The target is a DUF6270 domain-containing protein from Brachybacterium. Its binding site combines a short, largely hydrophobic strand with surrounding helices and loops that carry aliphatic, aromatic and charged side chains.

Target sequence: LLVHRVIFAHRVGFVEPRQVRADLLSSVVEGARHIEFGTDEHFELWAPRAEQLRETLVSLGLFEKTLVLQVPWALVTVDGRHTPRSMGTSAAEANEAYLRYYEHLRTLGFPILELQPLGVLADPEHRWGLAPFHYTQDVYEEIVQRVLAGRDGDRG

The starting design is a 93-residue minibinder: SAAVEIVVDLDKPDPDALRFPDDAAGEPGALFPVRLRLRDADGDEWAVVLYVIRERRGRRPRPPLLSLHPEIMPEVLEAIARRDPGVTADVPR

Computed backbone of the complex, before any changes:
């Protein structure tokens, strides 16, 4: 079943969504069924892969060091408007769809850096335009502070 | 710069699998994506991306970052690089 080969990212991509999608297109057998992120079927294929990732990271000595970033899509902009849909999905729909994926990672014991939906705002002046995941600067600074607090624990 | 790609056989784990070659993307201090291609015994394959800082010699490795929504990562990586001058973000285009 080729449809699940890139199931760890929203819309089948990880590092560079365009590049990952190009790879998928070149390797997908024509007529293969796409399984959408957020559906029960996707989660059922994804969850065992998350467990295998955990085991792999344990064997590499990286598991307790790997930090999952759980940053919700912003429901509102800094000036109080509702954020637009992105890639056909609203912020509320996206945040709901991600919940069981993050909960599964939490159950597996992944360290998680979590921001709350009420703690993030979208920036209409973001250099890439308005999207529910184009945040105000203080959101990025909070993520960095918490990532680097682990660096302060990096104690040399 | 191109993402680093590493294949991991799940039935034959190699503890050096994330040992990046010296010519990997970026200099010491670079924060860059690593695409892990995980392969099981049946030959099924999937991928995950870890964002890894290539640490300077003599320092402990920074924790890899994992994101289920990688489109946030370019701004996160740039923000890390701005605050930690020992880190250079190598964000793919």

Every gain, loss and neutral result described here is a computational estimate, as is every structure, and none has been measured. Each variant is made from, and compared with, the best design so far, called the parent sequence.

## L66A

Leu66, in the binder's fourth strand, forms backbone hydrogen bonds with target Leu67 and Leu69 and rests against Val68. With alanine here, predicted affinity falls. The backbone bonds survive but the Val68 contact goes, suggesting that the side chain adds something beyond strand pairing.

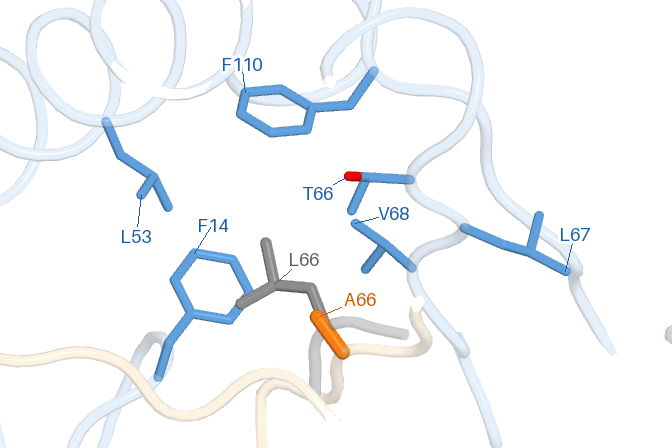
L66A, with the old side chain in gray, the new one in orange, and target residues including Leu67 and Val68 in blue. Throughout, dashed lines are the polar contacts of just the one model drawn; some don't hold up in repeat predictions, and the text doesn't count them.

## Y51K

Tyr51, in the binder's third strand, has no lasting contact with the target. Changing it to lysine sharply reduces predicted binding. Lysine makes no steady contact either, but the pose shifts and binder His69 leaves target Trp73. The tyrosine may support the fold that positions the interface.

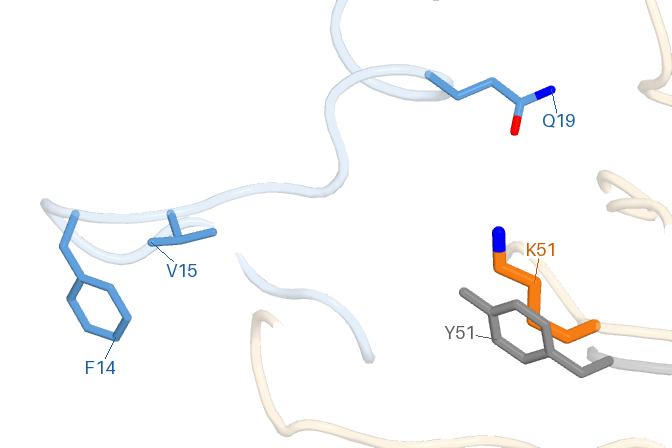
Y51K, shown with target Phe14, Val15 and Gln19.

## E45Y

Tyrosine replaces Glu45, another third-strand binder residue without a regular target partner. The predicted effect is strongly negative. The new ring meets target Arg5, but that added contact does not explain the loss.

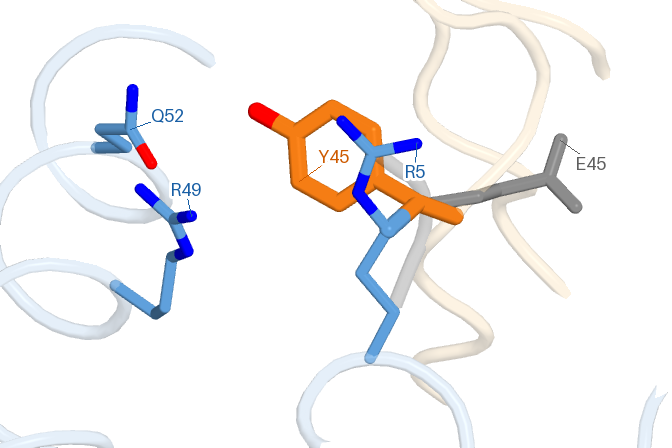
E45Y, shown with target Arg5, Arg49 and Gln52.

## A47S

Binder Ala47, in the same strand, only grazes target Arg5, Val6 and Phe14. The serine variant is more likely to bind, by the model, and becomes the parent sequence. Its hydroxyl forms a hydrogen bond with target Glu16, a plausible source of the gain at little cost in bulk. Elsewhere, binder Arg82 and Arg83 gain salt bridges to target Glu141, while binder Arg35 loses its bridge to target Asp23.

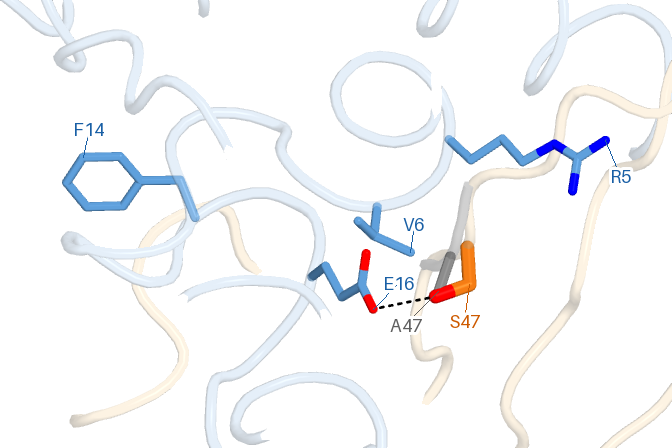
A47S, shown with target Arg5, Val6, Phe14 and Glu16.

## I72V

Ile72, in the binder's helix, lies against target Val71. Trimming it to valine lowers predicted affinity. Valine keeps that contact and adds target Tyr135 and Tyr140, but the binder loses contacts elsewhere with target Thr56, Leu62 and Lys65. A closer fit here may come at the expense of the rest of the interface.

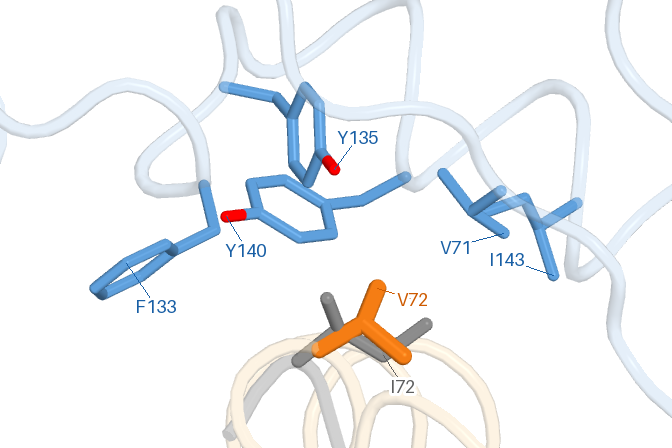
I72V, shown with target Val71, Tyr135 and Tyr140.

## P70L

Pro70 sits at the start of the binder's helix, touching target Phe14 and Pro17. Leucine makes the design far less likely to bind, by the model. No reliable pose emerges, so its contacts cannot be read. Proline's compact, rigid ring may be needed to set up the helix.

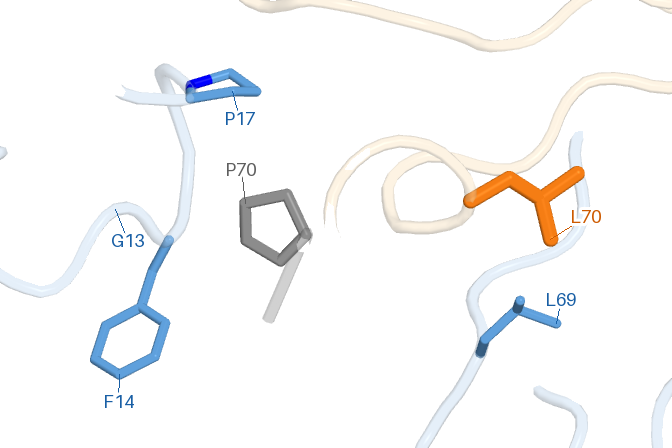
P70L laid onto the earlier design's pose, with target Gly13, Phe14, Pro17 and Leu69.

## P63M

In the parent sequence, fourth-strand Pro63 touches target Leu67. Predicted binding is improved with methionine, and the edit is carried forward. The longer, flexible side chain reaches target Val147, and binder Arg60 picks up contacts with target Leu60. Hydrophobic reach may explain the gain, though removing proline could also relax the strand.

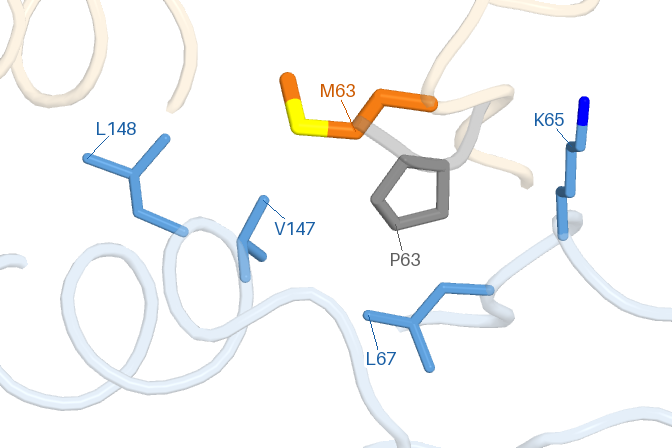
P63M, shown with target Lys65, Leu67, Val147 and Leu148.

## E27A/P64A

Binder Glu27 lies in a loop with no steady target partner, while fourth-strand Pro64 touches target Leu62, Lys65 and Thr66 and pairs with the backbone of Leu67. When both become alanine, predicted affinity rises, giving a new parent sequence.

Binder Ala27 remains unengaged, but Ala64 adds a backbone hydrogen bond to target Lys65. Alanine has the amide hydrogen that proline lacks, so extended strand pairing is an attractive explanation. Neither edit is tested alone, however, so the credit cannot be assigned.

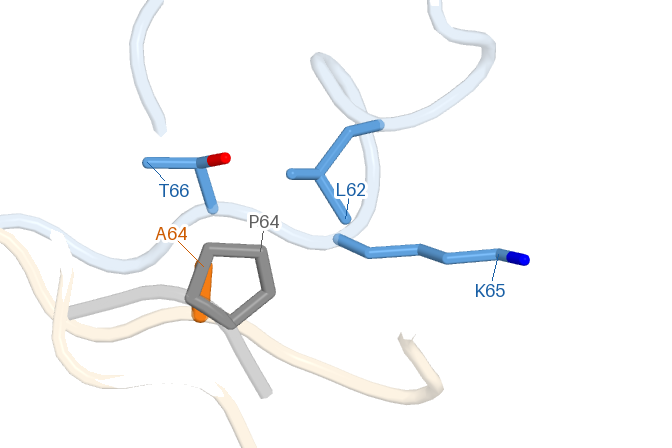
P64A, shown with target Leu62, Lys65 and Thr66.

## A79T

Ala79, on the binder's helix, meets target Val144. Threonine leaves predicted binding essentially unchanged, so alanine stays. The new side chain hydrogen bonds to target Gln137 and touches Glu141 as well as Val144. Binder Arg83 loses its own contact with that valine, which may cancel the benefit.

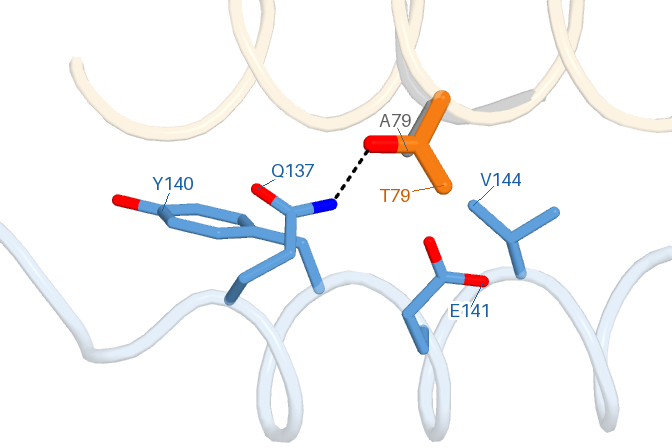
A79T, shown with target Gln137, Glu141 and Val144.

## E75D

Glu75, also on the binder's helix, forms a salt bridge with target Arg127, hydrogen bonds to His126, and lies against Trp128 and Tyr140. Shortening it to aspartate has a roughly neutral predicted effect and is not adopted. Aspartate gives up Trp128 but keeps the polar links and adds a hydrogen bond to Tyr140. Charge seems to matter more than length.

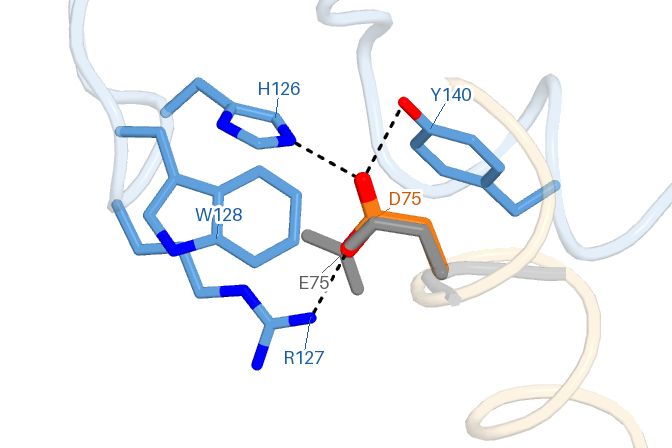
E75D, shown with target His126, Arg127, Trp128 and Tyr140.

## L38F

Leu38, in the binder's second strand, rests on target Thr56. Predicted affinity falls with phenylalanine. The ring touches target Leu53 too, while a salt bridge between binder Arg62 and target Asp152 is lost. This helical surface may accommodate leucine more easily than a broad, rigid ring.

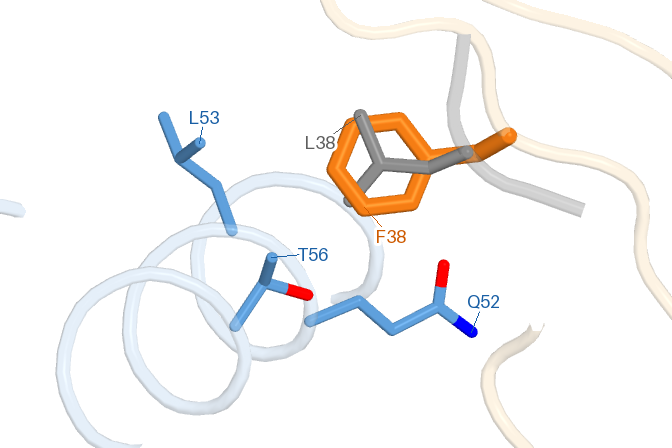
L38F, shown with target Gln52, Leu53 and Thr56.

## H69D

His69, in the loop before the binder's helix, hydrogen bonds to target Trp73 and touches both it and Phe133. By the model, the aspartate variant is about as likely to bind, and the parent sequence stands. Aspartate retains the hydrogen bond and now contacts target Tyr98, suggesting that a polar group can serve here without a ring.

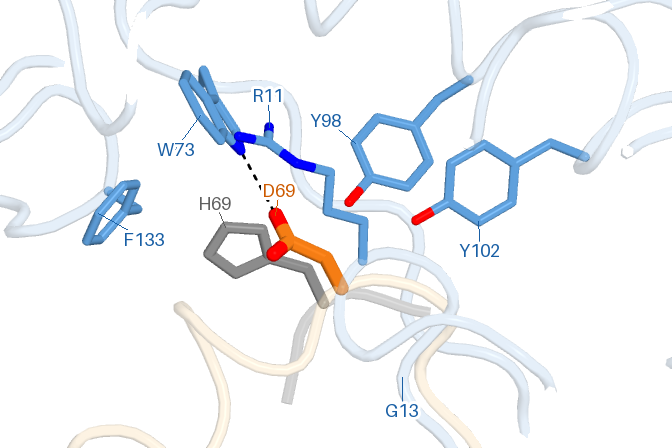
H69D, shown with target Trp73, Tyr98 and Phe133.

## R19E

This edit reverses the charge of Arg19, a binder loop residue with no persistent target contact. The predicted effect is positive, and glutamate joins the parent sequence. It has no direct partner either, although binder Pro13 and Leu18 gain contacts with target Ser59 and Leu62, respectively. The benefit is probably indirect, perhaps through loop shape or overall charge.

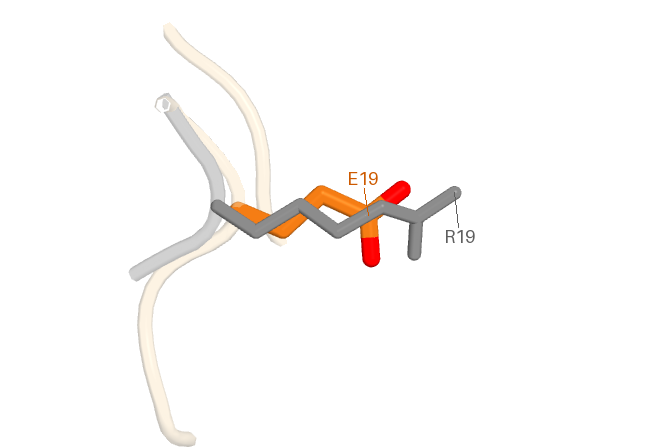
R19E, with no target residue close enough to be drawn.

## W46Q

Trp46, in the binder's third strand, lies against target Arg49 and Leu53 and hydrogen bonds to Gln52. With glutamine, predicted affinity holds about level, and tryptophan is retained. Glutamine loses Leu53 but keeps the other partners and adds a hydrogen bond to the Arg49 backbone, apparently an even trade.

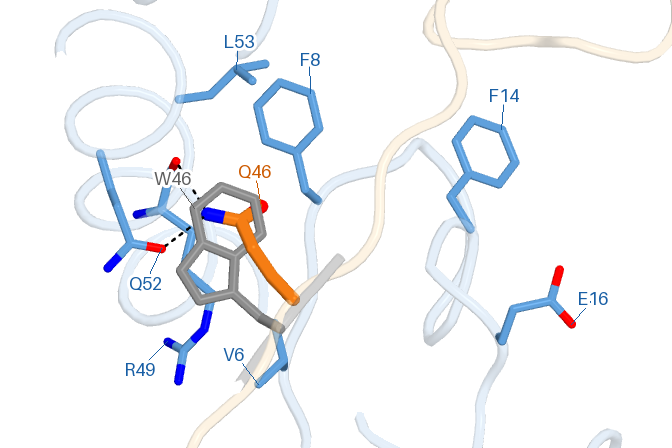
W46Q, shown with target Arg49, Gln52 and Leu53.

## L18Y

Binder Leu18 reaches from a loop to target Leu60 and Leu62. Substituting tyrosine reduces predicted binding. Only the Leu60 contact remains, so a branched aliphatic side chain probably fits these leucines better than a flat ring with a polar tip.

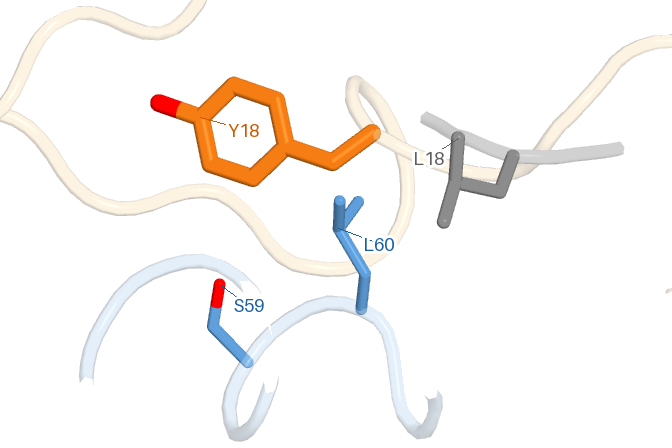
L18Y, with the old binder laid onto the new pose beside target Ser59 and Leu60.

## L38F/M63V

Binder Leu38 now touches target Leu53 and Thr56, while binder Met63 spans target Leu67, Val147 and Arg151. Together, the edits have a negative predicted effect. Phenylalanine keeps the same partners, but valine retains only Arg151. Lost hydrophobic reach may contribute, although L38F was unfavorable alone and could account for the decline.

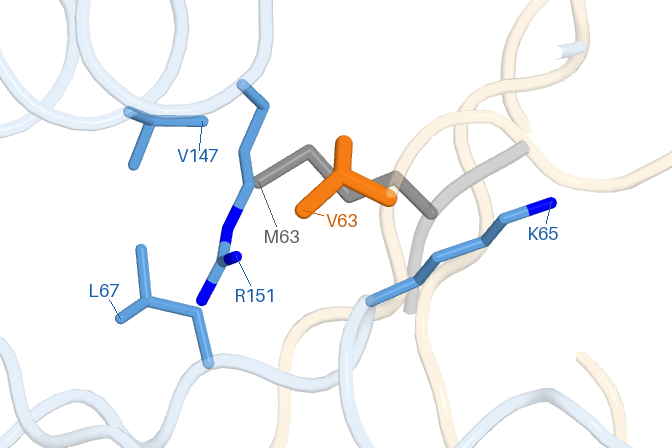
M63V, shown with target Lys65, Leu67, Val147 and Arg151.

## L65F/S67R

Leu65, in the binder's fourth strand, contacts target Leu67 and Val147, and binder Ser67, in the following loop, just brushes target Leu69. This variant is less likely to bind, by the model, and is set aside. Phenylalanine adds target Leu69 to its contacts, while arginine finds no steady partner. Crowding by the ring or a poorly placed charge could be responsible, and the pair does not separate them.

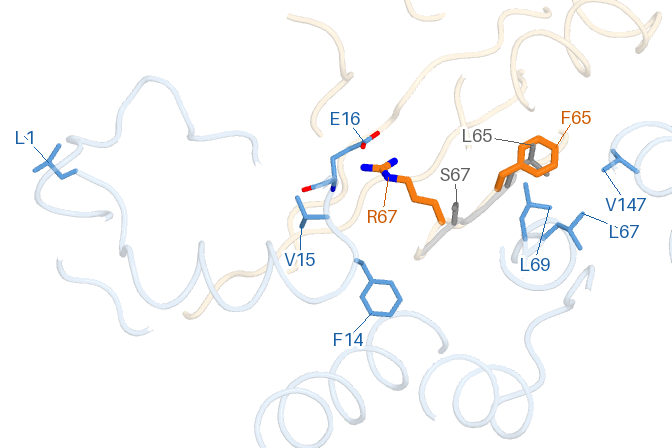
L65F/S67R, shown with target Leu67, Leu69 and Val147.

## The resulting design

The best design carries R19E/E27A/A47S/P63M/P64A. Its predicted binding is greatly improved over the start, and its interface is modelled with confidence.

Final sequence: SAAVEIVVDLDKPDPDALEFPDDAAGAPGALFPVRLRLRDADGDEWSVVLYVIRERRGRRPRMALLSLHPEIMPEVLEAIARRDPGVTADVPR

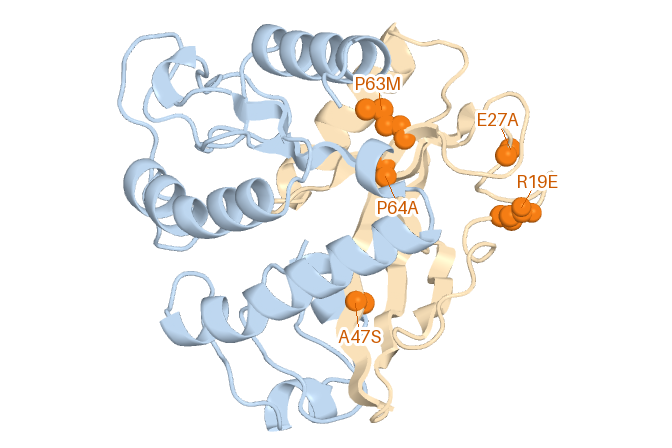
The whole final complex, with the target in pale blue, the binder in pale orange, and side chains that differ from the start as orange spheres.

The predictions favor a binder strand that pairs with the target's backbone from Lys65 to Leu69. Along that binder strand, they prefer a long hydrophobic side chain at 63 and leucine over alanine at 66. The best design also has leucine at 65 and an available backbone amide at 64, though these were tested only in paired edits.

In the binder's helix, they favor keeping Pro70 and Ile72, with either acidic residue at 75 facing target Arg127. Elsewhere on the binder, leucines at 18 and 38 suit the target's helical surface, a small hydroxyl at 47 suits target Glu16, and glutamate does better than arginine at 19. Binder positions 46 and 69 tolerate the tested replacements, which preserve hydrogen bonding.

The changes to avoid, by the model, are aromatic rings at binder positions 18, 38 and 45, lysine in place of Tyr51, and the L65F/S67R pair. Extra contacts alone do not reliably raise predicted affinity, and residues with no steady target contact can still matter greatly.